# Side-chain changes in a minibinder against a quinol monooxygenase

A methionine on a strand of the target, a quinol monooxygenase from Bacillales, offers a binder both a backbone for hydrogen bonding and a nonpolar side chain for packing. A 67-residue helical minibinder lies across this strand and the neighbouring helices. Every structure and every shift in binding described here is a computed prediction, not a measurement.

Target sequence: MEKFGIYGKLIAKEGEREQLEAILLEAAESLQNHDDCELYLVSVAPEDSNAVYVYEVWSSENAHQASLSLKSTQTLIQRAKPILAGMERISTLVPRGGKGI

Starting binder: NELGLAGLSPEEKLEYSAAFLFYMFSYVQARKEEMVRSGEATEEEAQEIANQMMFEAMDIAEEMLNQ

Here is the predicted structure of the unmutated complex.
């Protein structure tokens, strides 16, 4: 079964990037014991002041879909919704391996 | 599991809401790409339409959880 990689960015409303970043770091923390999530990396770019980038690696696409059914995931979606201005899936990838995974 | 005869359990509501959001993510991405490819919208316009569609999907998913 192929691994499933997602690279995307979330755009916060002006002044809200720090809160959005915190919400996404909480999502990463909630996944610490979730073996199907192999990587959940939260990043910012200095020149993109409202964006938070996330790169995720899941054991399968079905595993990622199932993660949306977690209460913790739904709670985080509801908290993020009022401070979001946009979201973009930059790329869907098939991870082939690498250091850290 | 409740009685199995009426209403959805909290777990079933989460599953339906999650399936809906997953479907909408894929649909919205495909629609955005088609609008740009066909010349119907610029990339910027298509992304704004996609954002609006996803915010609406999140509202619907929340309503599914709340009944």
């Amino acid at each position: 079964m192929e691994k499933f990689g997602i690279y995307g960015k979330l755009i916060a409303k002006e002044g809200e990037r720090e809160q959005l970043e915190a919400i996404l770091l909480e999502a990463a923390e909630s996944l610490q014991n979730h073996d199907d999530c192999e990587l959940y990396l939260v990043s910012v770019a200095p020149e993109d002041s409202n964006a938070v980038y996330v790169y995720e690696v899941w054991s399968s696409e079905n595993a990622h879909q199932a993660s949306l059914s977690l209460k913790s995931t739904q709670t985080l979606i509801q908290r993020a919704k009022p401070i979001l201005a946009g979201m973009e899936r930059i790329s869907t990838l098939v991870p082939r391996g690498g250091k850290g995974i | 599991n409740e009685l199995g005869l009426a209403g959805l359990s909290p777990e079933e509501k989460l599953e339906y809401s999650a399936a809906f959001l997953f479907y909408m993510f894929s649909y919205v991405q495909a629609r955005k790409e088609e609008m740009v490819r066909s010349g119907e919208a610029t990339e910027e316009e298509a992304q704004e339409i996609a954002n609006q569609m996803m915010f609406e999907a999140m509202d619907i998913a929340e309503e599914m959880l709340n009944q």

That methionine is target M87. On the binder's second helix, Q47 and N51 hydrogen-bond to its backbone, while M54 and M58 rest against it. Binder F55 covers target L84, A85 and G86, and binder D59 and E62 form salt bridges with target K81. From the first helix, binder L14, A18 and F22 meet the target between E61 and Q74. Each step is made on the running best, initially this design.

## Step 1: F22I

Q: Does F22I damage the interface with the target?

A: No, predicted binding holds. Binder F22 lies against target E61, Q65 and L68, and isoleucine keeps Q65 and L68 while losing E61. A smaller nonpolar side chain seems adequate here, but the change is not kept.

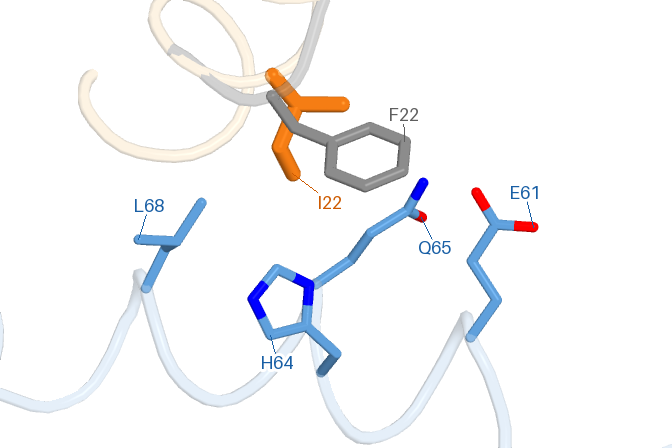
F22I, with the old side chain in gray, the new one in orange, and target E61, H64, Q65 and L68 in blue. These views use one predicted model apiece and draw its polar contacts as dashes; only those that persist from model to model count as bonds in the text.

## Step 2: F22I and F55L

Q: After F22I and F55L, does binding go down?

A: No, it is predicted to stay level. Binder I22 again loses target E61, and L55 keeps target L84 but gives up A85 and G86. Meanwhile, binder F25 gains contact with target M87, and binder M58 with target L84, which may compensate. The starting design remains the running best.

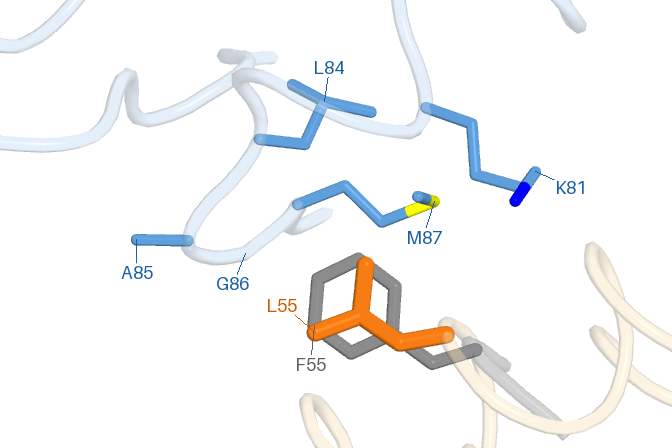
F55L beside target K81, L84, A85, G86 and M87.

## Step 3: Q29E and N51Y

Q: How does the variant with Q29E and N51Y fare against the running best?

A: It is predicted to fare far worse. Binder Q29 only grazes target R89, whereas N51 sits against target G86 and hydrogen-bonds to the M87 backbone. The variant cannot be placed reliably on the target. A bulky tyrosine probably cannot reproduce asparagine's bond, though Q29E may share the blame. Both are dropped.

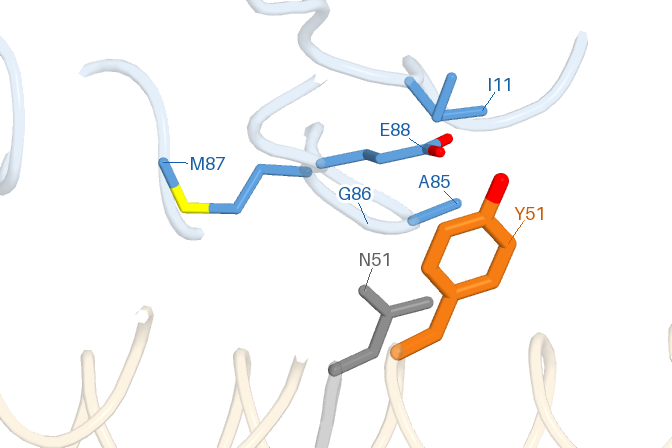
N51Y near target A85, G86, M87 and E88.

## Step 4: A18S

Q: If we swap in A18S, does the binder hold the target any differently?

A: Not really; its predicted hold is about the same. Serine keeps alanine's contacts with target L68 and S69 and adds a hydrogen bond to S69. That bond may only repay the cost of taking the hydroxyl out of water. The running best keeps A18.

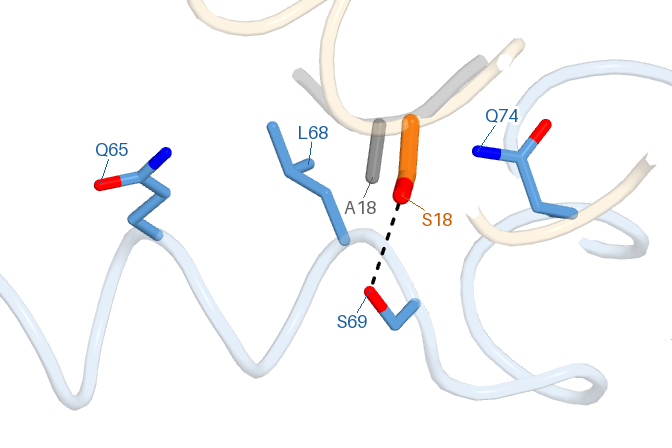
A18S facing target Q65, L68, S69 and Q74.

## Step 5: F55Y

Q: Does F55Y favour binding or disfavour it?

A: It disfavours predicted binding and is set aside. Phenylalanine covers target L84, A85 and G86, but with tyrosine the binding arrangement becomes uncertain. The only addition is a hydroxyl, which suggests that this patch has little room or no suitable partner for a polar tip.

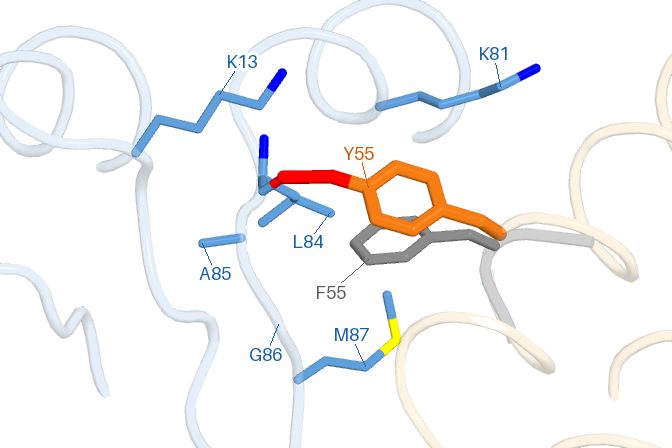
F55Y among target K13, K81, L84, A85, G86 and M87.

## Step 6: L14A and A18G

Q: Do L14A and A18G compromise binding?

A: They don't; they are predicted to strengthen it. Binder L14 leans on target K71 and Q74, whereas A14 makes backbone hydrogen bonds to target S69 and Q74. Binder position 18 goes from resting on target L68 and S69 to skimming them and Q74. Smaller side chains may let the helix settle closer, although neither change can be credited alone. Both enter the running best.

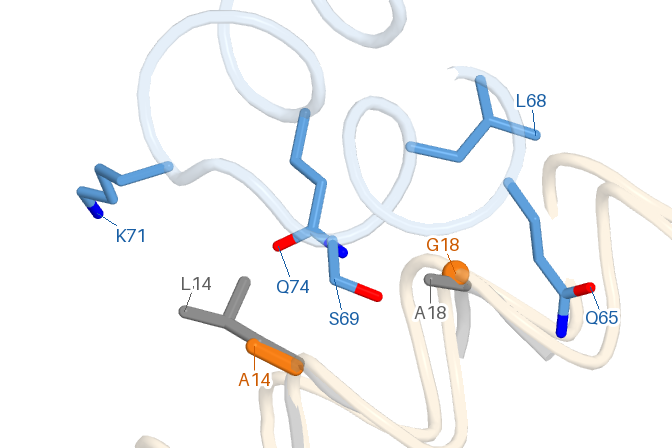
L14A and A18G opposite target L68, S69, K71 and Q74.

## Step 7: E15G and F55E

Q: Do E15G and F55E damage the interface?

A: Yes, predicted binding suffers greatly. In the running best, binder E15 just brushes target S69, and F55 rests on target L84 and A85. No dependable complex emerges for the variant. A charge on that nonpolar patch is a likely cause, and glycine may also loosen the first helix. Neither is kept.

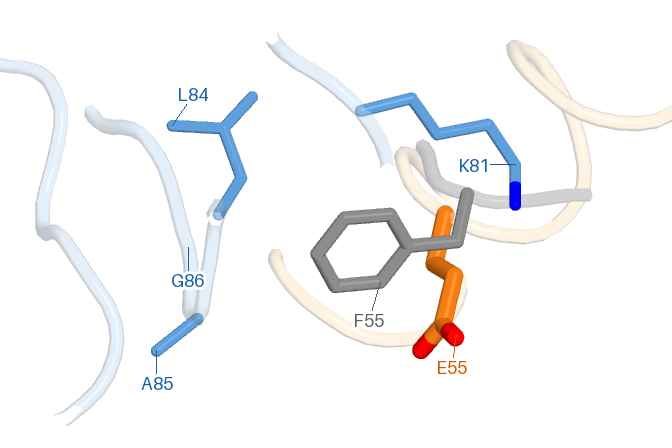
F55E next to target K81, L84, A85 and G86.

## Step 8: S26N

Q: After S26N, does binding go down?

A: No, it is predicted to go up instead. Binder S26 scarcely reaches target R89, while asparagine hydrogen-bonds to it. The longer side chain probably spans the gap, and its amide oxygen suits arginine's hydrogen-bond donors. Binder F55 also regains contact with target G86. S26N joins the running best.

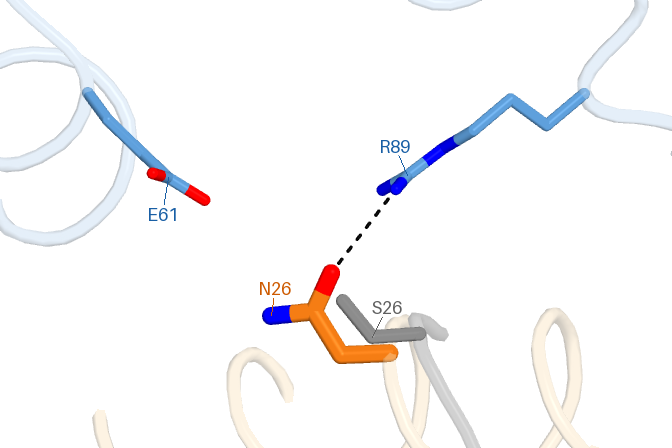
S26N with target E61 and R89.

## Step 9: S17A and F55N

Q: How does the variant with S17A and F55N compare with the running best?

A: It fares far worse in the prediction. Binder position 17 grazes target Q74 either way, but N55 leaves target L84, A85 and G86 and only brushes K81. Binder A14 also loses its backbone bond to target Q74, and binder E62 its salt bridge with target K81. Lost nonpolar packing at 55 seems the likelier cause, though it is not isolated. Both changes are discarded.

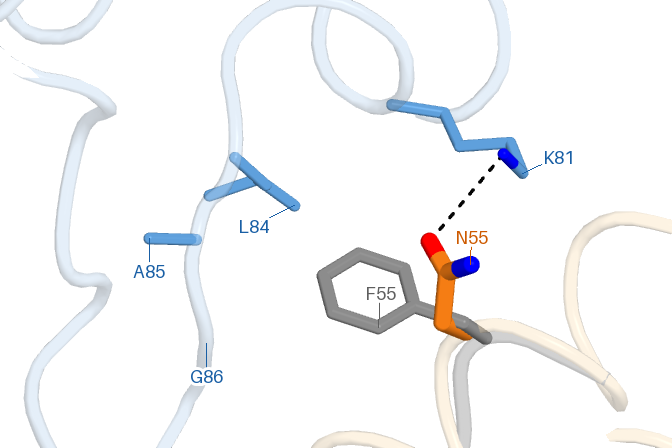
F55N alongside target K81, L84, A85 and G86.

## Step 10: M58N

Q: With M58N swapped in, does the binder hold on any differently?

A: Yes, its predicted hold is far weaker. Binder M58 fits among target I77, K81 and M87, and with asparagine the binder finds no trustworthy placement. A short polar amide probably cannot fill the greasy space that a long, flexible methionine occupies. M58 stays.

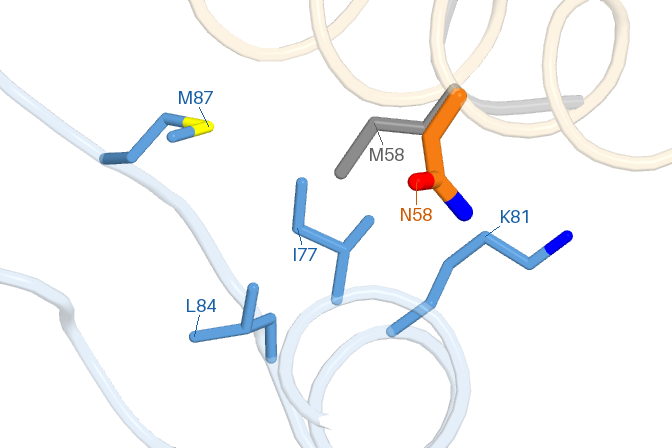
M58N, laid onto the earlier design's pose, with target I77, K81, L84 and M87.

## Step 11: G18A and F55D

Q: Do G18A and F55D favour binding or disfavour it?

A: They strongly disfavour predicted binding. Binder G18 lightly meets target L68, S69 and Q74, and F55 covers target L84 through G86; the variant's contacts cannot be assigned with confidence. Alanine at 18 is compatible with the starting complex, so suspicion falls mainly on the short, charged aspartate, although the restored methyl might now crowd the interface. Neither is carried forward.

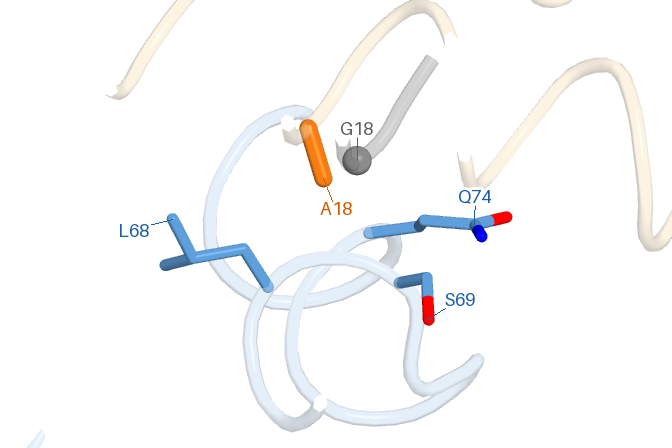
G18A opposite target L68, S69 and Q74.

## Step 12: L21P and F22I

Q: Do L21P and F22I compromise binding?

A: Yes, predicted binding is severely compromised. Binder L21 has only glancing contact with target L68 and I77, while F22 lies against target E61, Q65 and L68. The variant has no reliable bound arrangement. Since F22I alone makes little difference in step 1, the likely culprit is proline, which lacks the backbone NH that a helix needs. The running best is unchanged.

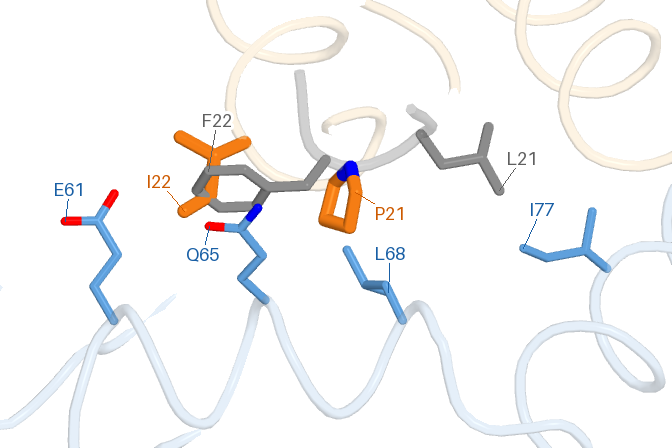
L21P and F22I near target E61, Q65, L68 and I77.

## Step 13: F22L and F55V

Q: Is the interface damaged by F22L and F55V?

A: Yes, binding is expected to suffer badly. Binder L22 keeps target Q65 and L68 but loses E61, and V55 hardly reaches target L84 and A85. Binder F25 and M58 pick up target M87 and L84 respectively, as in step 2. The contrast with that step suggests that valine is too short at 55 where leucine suffices, though position 22 and the background also differ. Both changes are dropped.

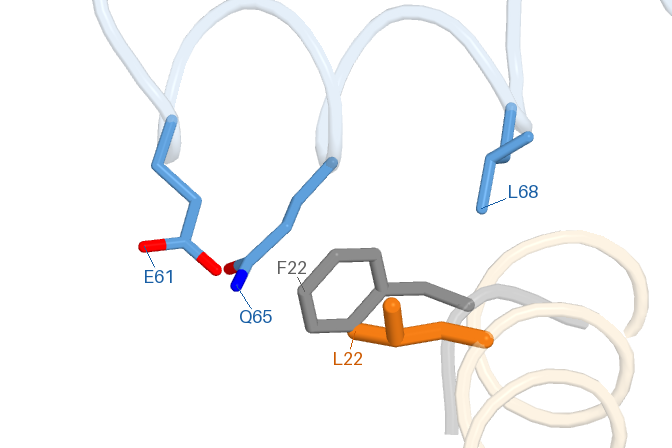
F22L beside target E61, Q65 and L68.

## Step 14: F22Y and F25M

Q: Does binding fall after F22Y and F25M?

A: No, predicted binding rises. Binder Y22 keeps a ring against target Q65 and L68 and adds a hydrogen bond to E61, whose carboxylate is a natural partner for a hydroxyl. Binder position 25 goes from resting on target L68 to skimming H64, L68 and R89, and binder F55 gains contact with target M87. The new bond, the repacking or both may be responsible. The pair joins the running best.

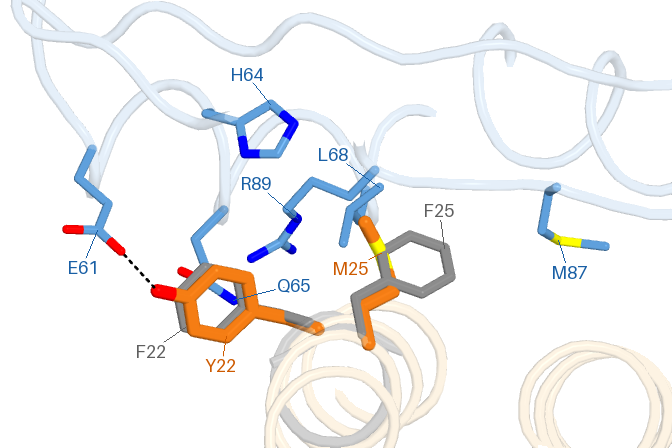
F22Y and F25M with target E61, H64, Q65, L68, M87 and R89.

## Step 15: D59M and L65S

Q: How does the binder fare with D59M and L65S?

A: It is predicted to fare far worse than the running best. Binder D59 pairs with target K81, and binder L65 leans on target Q74; with both replaced, the complex is no longer well defined. Methionine cannot form the salt bridge and serine offers little packing surface, so either loss could matter. Neither change is kept.

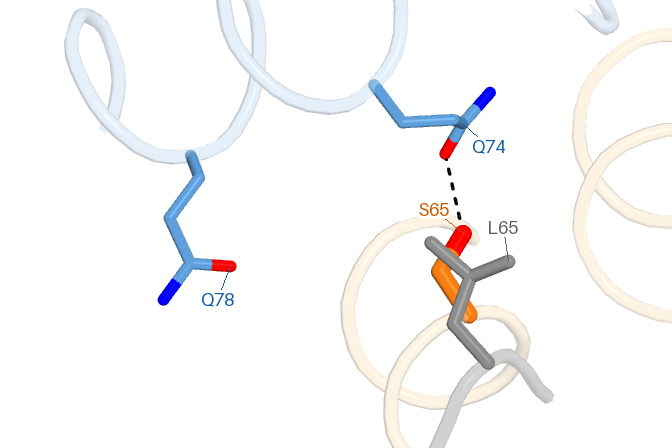
L65S near target Q74 and Q78.

## Step 16: L21Y and K32D

Q: If we swap in L21Y and K32D, does the binder's hold change?

A: Yes, its predicted hold weakens. Binder Y21 presses against target L68 and I77, which leucine only grazes, while D32 loses lysine's faint contact with target E88 and R89. These contacts do not readily explain the decline, though aspartate may be repelled by target E88. The running best stands.

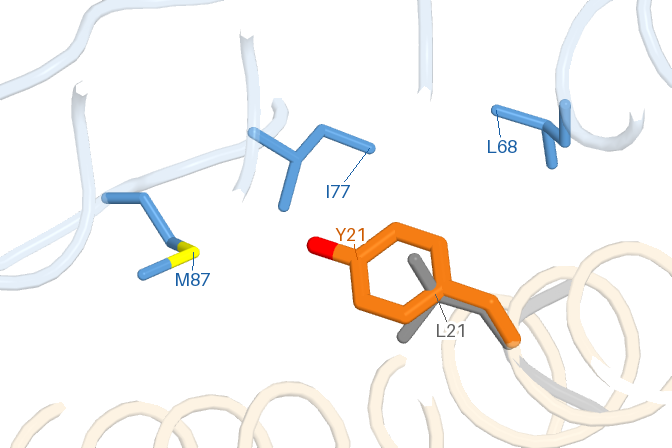
L21Y beside target L68, I77 and M87.

## The design with L14A, A18G, F22Y, F25M and S26N

The overall best carries the changes from steps 6, 8 and 14. It is predicted to bind far better than the start, with a confidently modelled interface.

Final binder: NELGLAGLSPEEKAEYSGAFLYYMMNYVQARKEEMVRSGEATEEEAQEIANQMMFEAMDIAEEMLNQ

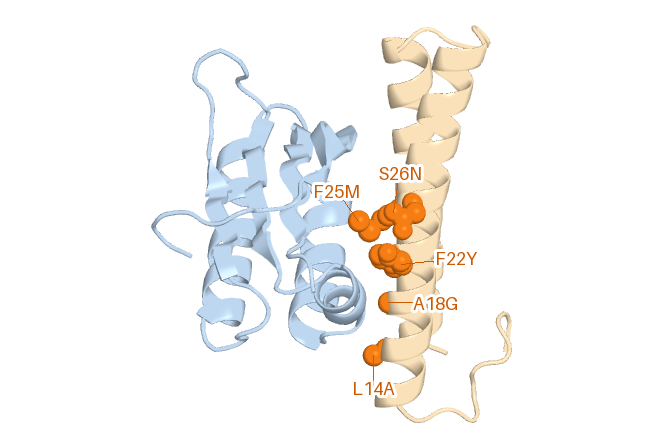
The final complex, with the target in pale blue, the binder in pale orange and the side chains that differ from the start as orange spheres.

## What this target wants from a binder

On the binder's second helix, the predictions favour sizeable nonpolar side chains: F55 over target L84, A85 and M87, and M58 among target I77, K81 and M87. The favoured designs also retain binder M54 against target M87, the amides of binder Q47 and N51 on that residue's backbone, acidic binder D59 and E62 beside target K81, and binder L65 against target Q74, though none of these is tested alone.

On the first helix, they favour small residues together at 14 and 18, tyrosine at 22 reaching target E61 in combination with methionine at 25, and asparagine at 26 for target R89.

The predictions argue against tyrosine at binder position 55 and asparagine at 58. Paired changes also caution against charged, polar or short side chains at 55, where leucine appears tolerated, as well as a bulky ring at 51, proline within the first helix, and giving up D59 and L65 together.